Engineer: The target is a bacterial DUF4258 domain-containing protein. The site mixes hydrophobic side chains with charged ones and exposed backbone, so how does a nanobody cover the greasy parts without stranding polar groups?
Target sequence: MGEFEFSRHAFKRAVERNISEIEIRAAGAHARIIEDYPDDKYSPSCLLLGFTEQRRPLHLQVSCADSALVKIITLYEPDSNKWIDSSRRR
Starting nanobody: QVQLQESGGGLVQAGGSLRLSCAASGNTDSIFAMGWYRQAPGKEREFVAAIIGRRITKYADSVKGRFTISRDNAKNTVYLQMNSLKPEDTAVYYCASNLYTYWGQGTQVTVSS

Co-folded model of the target and the binder:
Amino acid sequence: MGEFEFSRHAFKRAVERNISEIEIRAAGAHARIIEDYPDDKYSPSCLLLGFTEQRRPLHLQVSCADSALVKIITLYEPDSNKWIDSSRRR
Amino acid sequence: QVQLQESGGGLVQAGGSLRLSCAASGNTDSIFAMGWYRQAPGKEREFVAAIIGRRITKYADSVKGRFTISRDNAKNTVYLQMNSLKPEDTAVYYCASNLYTYWGQGTQVTVSS
Repeated sequence: MGEFEFSRHAFKRAVERNISEIEIRAAGAHARIIEDYPDDKYSPSCLLLGFTEQRRPLHLQVSCADSALVKIITLYEPDSNKWIDSSRRR
Repeated sequence: QVQLQESGGGLVQAGGSLRLSCAASGNTDSIFAMGWYRQAPGKEREFVAAIIGRRITKYADSVKGRFTISRDNAKNTVYLQMNSLKPEDTAVYYCASNLYTYWGQGTQVTVSS
């Protein structure tokens, strides 16, 4: 399927953080927007919260792709010291 | 858990306009992106337009300036306003959401010369 794109940064992050494509698809299937970044220097983007099937929380920063719905700009598992319920900044 | 239903297709003369709608139902709180694809007979499905959130949009080069995608926040409905239609716009138009997790059944657009 592969109908989303990765930035070079996001691909490197996925490898470094051991976040698989299966986990990304699961988190993205039912993700919700938790922050908007309309003034991003290179392109407008937003931050999503989703969960893998094992309930691992993931943040996905996304924008539009050239020929697909979604480009993933960066991703990570949210730090519980910085986030309440993985969705609100402390 | 999300269903997508397209509507608004039909027959129109070249130069005319149509407005497609894609209504989402079910667990719609989890929809962050919606978009349109189209497939003409004998051709591969091609990207048309996408919207992420309320206003992050992208268009295929072939429809820029003629098509506009928009989203009604209150109804979880996405629209595709299609102006200056050409015979080559004839296709089945599909709505999709998120990472292509959900697809509609399609709506036929036929543009006669």

Analyst: Every structure and binding outcome here comes from computation, not measurement. Numbering runs sequentially along each chain, not by an antibody scheme. Initially, the binder's F32 in CDR1 lies against the target's A31, I33, L48, V62 and V70. Binder CDR2 covers target P44, S45 and V62 through D66, while binder L99 in CDR3 meets target F4, G28 and V70.

Engineer: What comes of I to P at position 56, N to S at 98 and L to F at 99?

Analyst: That variant is a poorer predicted binder. Binder I56 rests on target P44 and S45 beforehand, and N98 only grazes the surface. Afterwards there is no reliable placement, so the new contacts are unknown and no single replacement can be blamed.

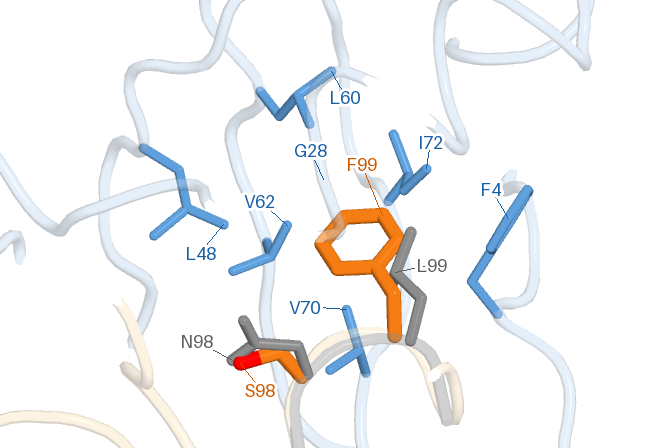
L to F at 99 and N to S at 98 near target F4, G28 and V70, with old side chains gray, new ones orange and target residues blue. Only one of the repeated predictions is pictured each time, with dashes for its possible hydrogen bonds; the description keeps to bonds found in a majority of the models.

Engineer: And A to D at position 50, I to F at 52 and Y to N at 102?

Analyst: The result is a much poorer predicted binder, with no dependable pose. In CDR2, A50 lies near target C64 and L69, and I52 contacts V62, S63 and C64. Added charge or bulk may fit badly there. Binder Y102 has no lasting contact to lose.

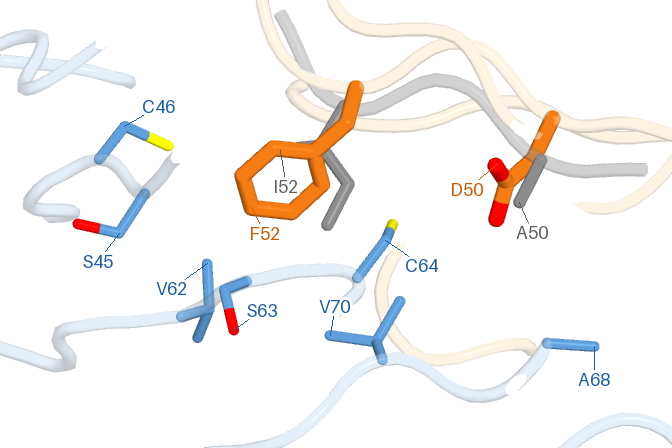
I to F at 52 and A to D at 50, beside target V62, S63 and C64.

Engineer: What about F to W at position 32?

Analyst: It gives a better predicted binder and becomes the parent sequence. Tryptophan keeps phenylalanine's contacts and adds target G28, including a hydrogen bond to its backbone. The indole plausibly suits this spot by pairing a broad hydrophobic face with an NH donor.

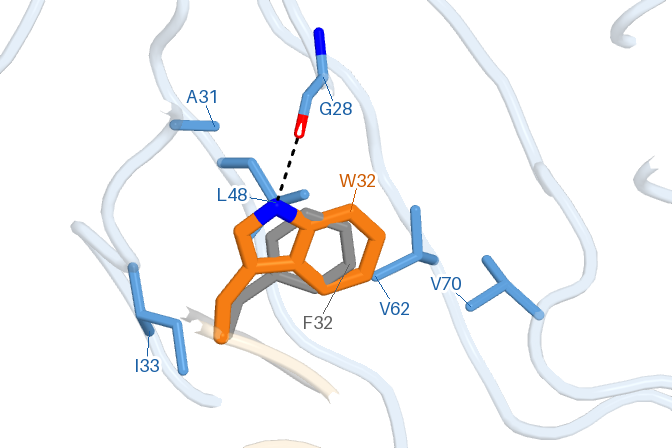
F to W at 32, among target G28, A31, I33, L48, V62 and V70.

Engineer: Nearby in CDR1, how does S to R at position 30 fare?

Analyst: It is a comparable predicted binder, so the parent sequence stays. Serine touches target H30. Arginine adds a bond to that residue's backbone and reaches A31 and R32, but repulsion from the target's R32 may cancel the gain.

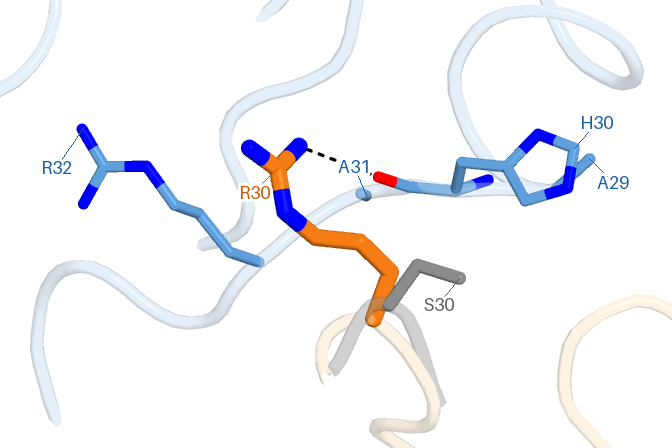
S to R at 30, near target H30, A31 and R32.

Engineer: Take W to F at position 32, T to Y at 57 and L to K at 99.

Analyst: Together they make a poorer predicted binder. F32 lacks the bond to target G28. K99 gives up leucine's contacts with target F4, I24, G28 and V70, perhaps because a charged tip suits them badly. In CDR2, T57 skims target C64, and tyrosine finds no stable partner.

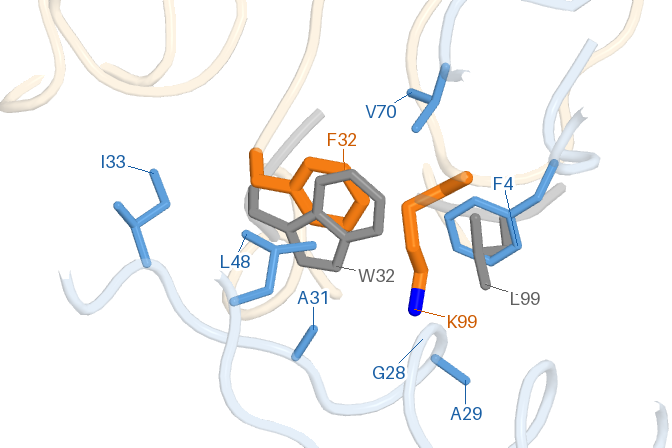
W to F at 32 and L to K at 99, with target F4, G28, L48 and V70.

Engineer: What does S to T at position 30 do?

Analyst: As a predicted binder it is about level with the parent sequence, which stays. Both side chains touch target H30, and the extra methyl finds nothing new.

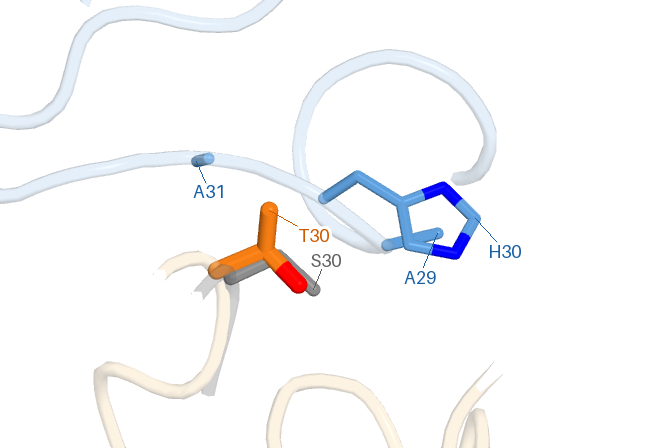
S to T at 30, beside target H30.

Engineer: How about I to Y at position 52, I to V at 56 and L to R at 99?

Analyst: This is a much poorer predicted binder, and its position on the target is uncertain. Aliphatic side chains that contact the target all change at once. Arginine seems ill suited to target F4 and V70, but its effect cannot be separated.

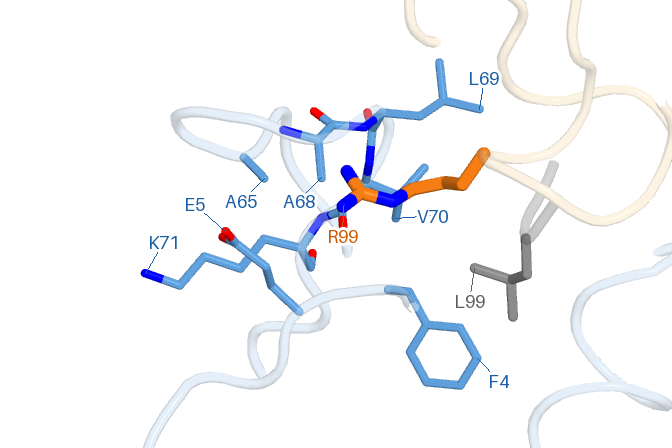
L to R at 99 near target F4, L69 and V70, with the variant laid onto the earlier design's pose.

Engineer: Suppose we have K to M at position 58, A to E at 96 and Y to L at 102.

Analyst: We get a much poorer predicted binder. In CDR2, methionine keeps lysine's contact with target C64 but cannot form its salt bridge to D66. L102 loses the hydrogen bond that tyrosine makes to target H30 in this parent sequence. Binder A96 hardly reaches target L69, and glutamate's new bond to the target's E3 backbone apparently does not compensate.

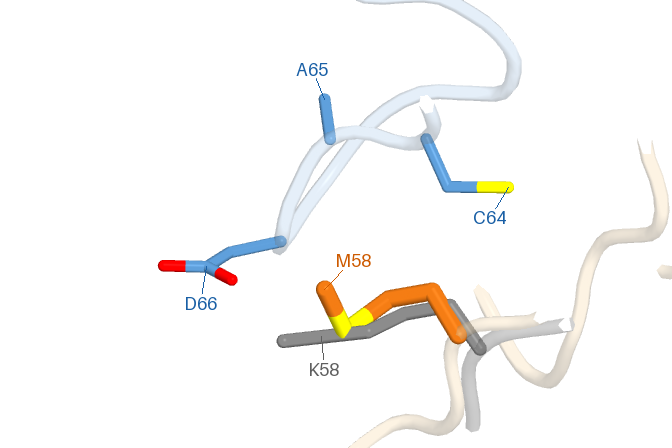
K to M at 58, near target C64, A65 and D66.

Engineer: What happens with G to T at position 35, Y to D at 100 and Y to I at 102?

Analyst: A much better predicted binder emerges, and it becomes the parent sequence. The pose shifts toward the target's N-terminus. Binder Y100 lies along target G2, E3, F4 and L69, whereas D100 hydrogen-bonds to the backbone of M1 and G2. Where G35 only brushes target L69, T35 bonds to the M1 backbone. So does framework Y37, leaving L69, while binder A50 and I52 also meet M1. I102 gives up target H30. Short polar groups seem to suit this exposed backbone, though the credit belongs to the set.

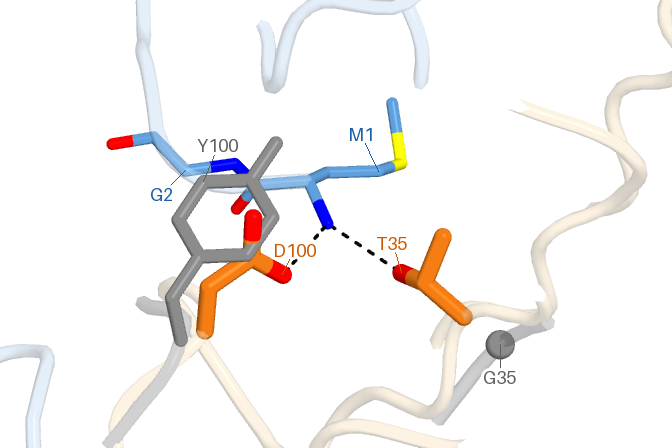
Y to D at 100 and G to T at 35 near target M1 and G2, with the old binder laid onto the new pose.

Engineer: In this setting, what about W to F at position 32 alone?

Analyst: That is a much poorer predicted binder. Phenylalanine still reaches target I33, L48 and V70 and gains F4, but loses V62 and G28, hydrogen bond included. This supports the inference that both the indole's size and its donor matter.

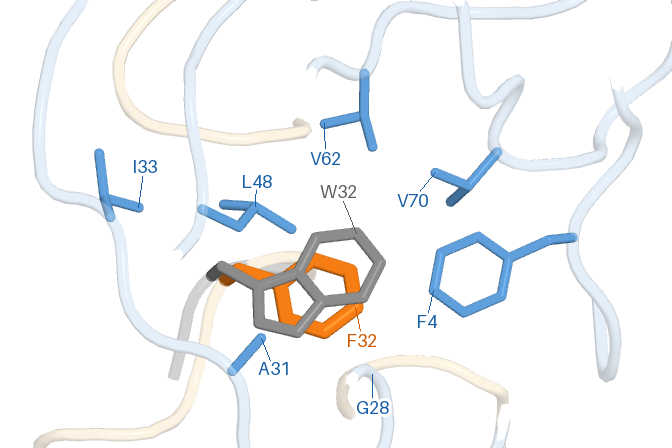
W to F at 32, among target F4, G28, I33, L48, V62 and V70.

Engineer: And R to I at position 54, I to R at 56 and D to S at 100?

Analyst: The combination is a much poorer predicted binder, without a trustworthy pose. Binder R54 in CDR2 has only a glancing contact with target D36. I56 covers target P44, S45, S63 and C64, and D100 holds the N-terminus, so those replacements are likelier causes.

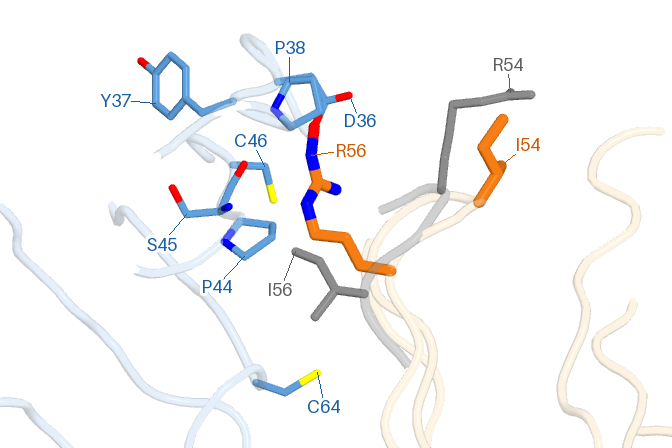
I to R at 56 and R to I at 54, near target D36, P44 and S45.

Engineer: How does K to N at position 58 turn out?

Analyst: It yields a much poorer predicted binder. Lysine here bonds to the backbone of target D66, and asparagine bonds to that of C64 and S67 instead. Meanwhile binder T35 and Y37 lose their bonds to target M1. The shorter side chain may pull the binder out of register.

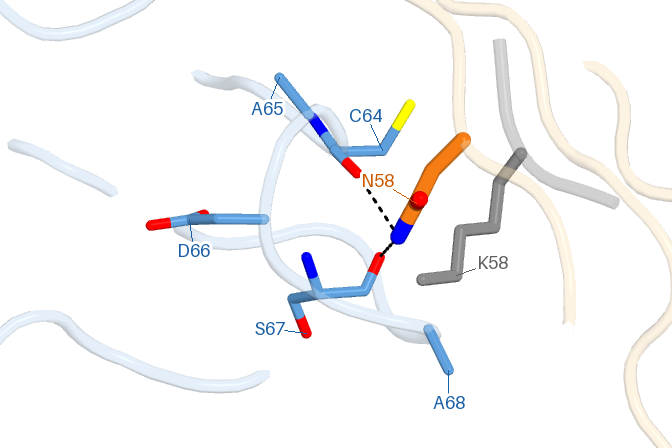
K to N at 58, beside target C64, A65, D66 and S67.

Engineer: What of D to L at position 100?

Analyst: Leucine makes a poorer predicted binder. It turns to target L69, and its side chain cannot reproduce aspartate's bonds to M1 and G2. Binder T35 and Y37 lose their bonds to M1 too, suggesting that aspartate helps organize this polar cluster.

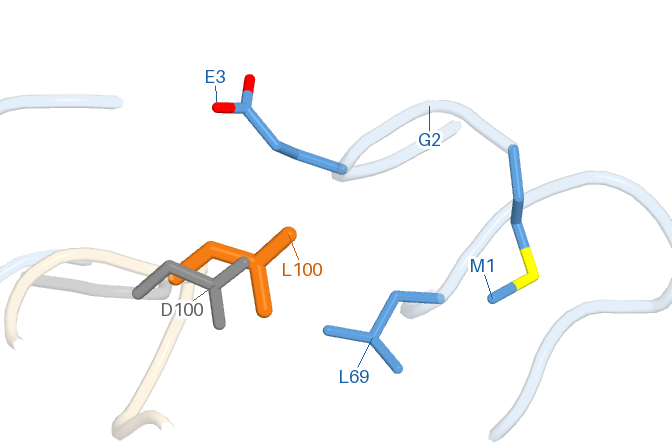
D to L at 100, near target M1, G2 and L69.

Engineer: And I to R at position 56 by itself?

Analyst: The variant is a much poorer predicted binder. Arginine gains a salt bridge to target D36 and a bond to the S45 backbone, but abandons isoleucine's contacts with S63 and C64. Binder T35 and Y37 again lose their M1 bonds. An attractive local charge pair can apparently cost more elsewhere than it earns.

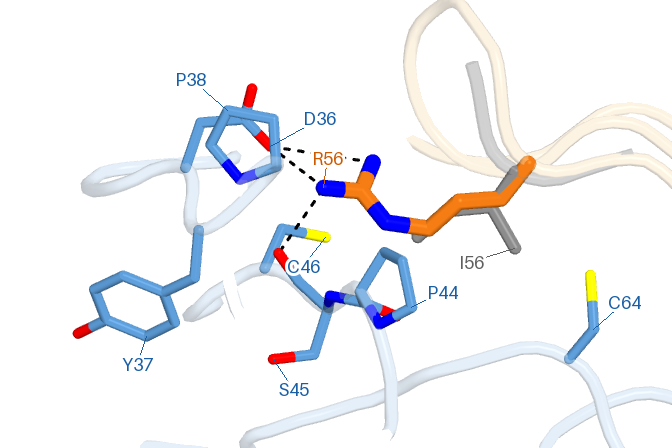
I to R at 56, near target D36, P44, S45 and C46.

Engineer: Consider D to G at position 29, S to F at 30 and D to P at 100.

Analyst: These give a much poorer predicted binder in a shifted pose. In CDR1, glycine loses aspartate's faint contact with target A31 and R32, and F30 trades target H30 for R32. P100 touches target A29 instead of bonding to M1 and G2, a plausible but unisolated cause.

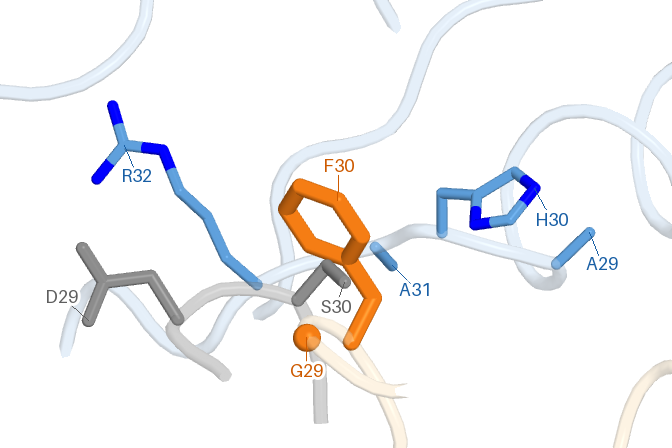
S to F at 30 and D to G at 29, near target H30, A31 and R32.

Engineer: What follows from G to R at position 53?

Analyst: A much poorer predicted binder, with no convincing placement. This CDR2 glycine scarcely meets target I33, so contacts do not explain the result. The loop may need glycine's small size or backbone freedom.

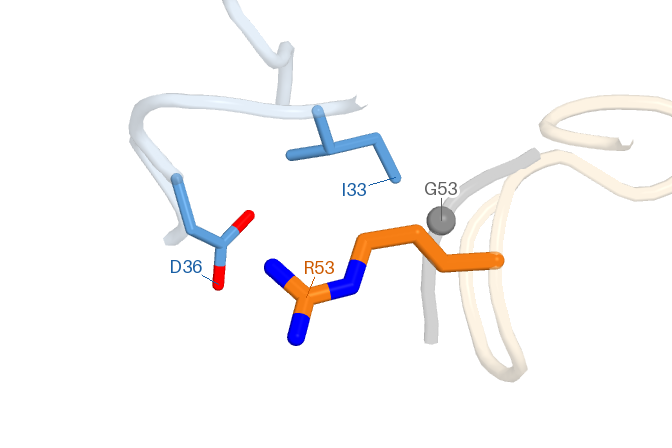
G to R at 53, near target I33 and D36.

Engineer: How about W to M at position 32, I to W at 52 and I to L at 56?

Analyst: This too is a much poorer predicted binder whose pose is unresolved. Methionine lacks the indole donor for target G28, tryptophan may crowd isoleucine's place by target M1, S63 and C64, and leucine changes the branching beside P44. Their shares are unknown.

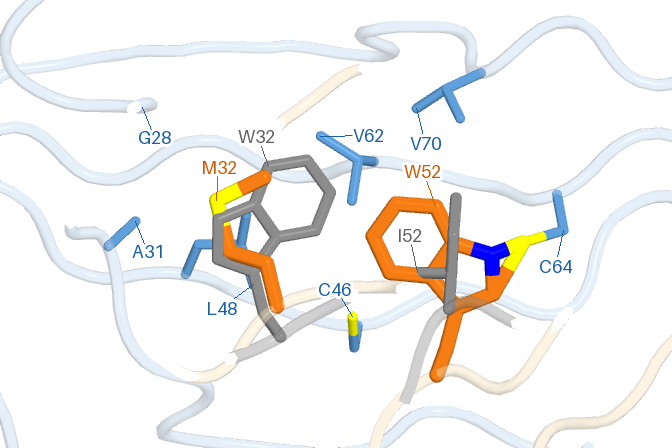
I to W at 52 and W to M at 32, near target G28, L48, V62 and C64.

Engineer: Which design comes out best, and what does this target want?

Analyst: The best carries W32, T35, D100 and I102. It is a much better predicted binder than the start, with a confidently modelled interface.
Final sequence: QVQLQESGGGLVQAGGSLRLSCAASGNTDSIWAMTWYRQAPGKEREFVAAIIGRRITKYADSVKGRFTISRDNAKNTVYLQMNSLKPEDTAVYYCASNLDTIWGQGTQVTVSS

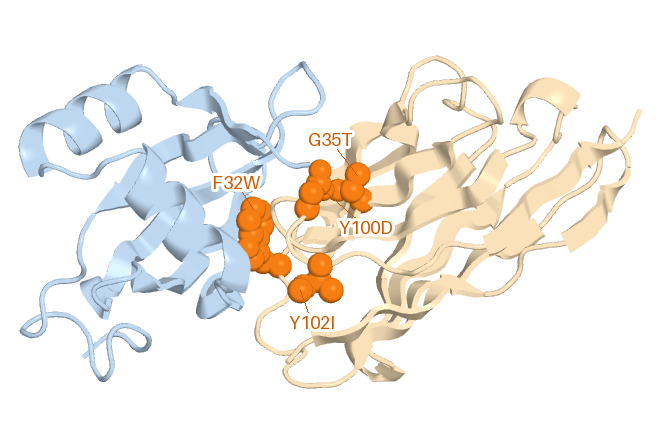
The whole final complex, target pale blue and binder pale orange, with side chains that differ from the start as orange spheres.

Analyst: The predictions favor tryptophan at binder position 32, covering the hydrophobic patch and bonding to target G28. They favor aspartate at 100, with T35 and Y37, holding the backbone at the target's N-terminus. Isoleucine at 56, lysine at 58 and glycine at 53 each beat the single replacement tried. I52 and L99 look worth keeping aliphatic, though they change only in combinations, while position 30 tolerates threonine or arginine. Avoid shrinking W32, putting leucine at 100, or adding polar contacts in CDR2 at the expense of the bonds to target M1.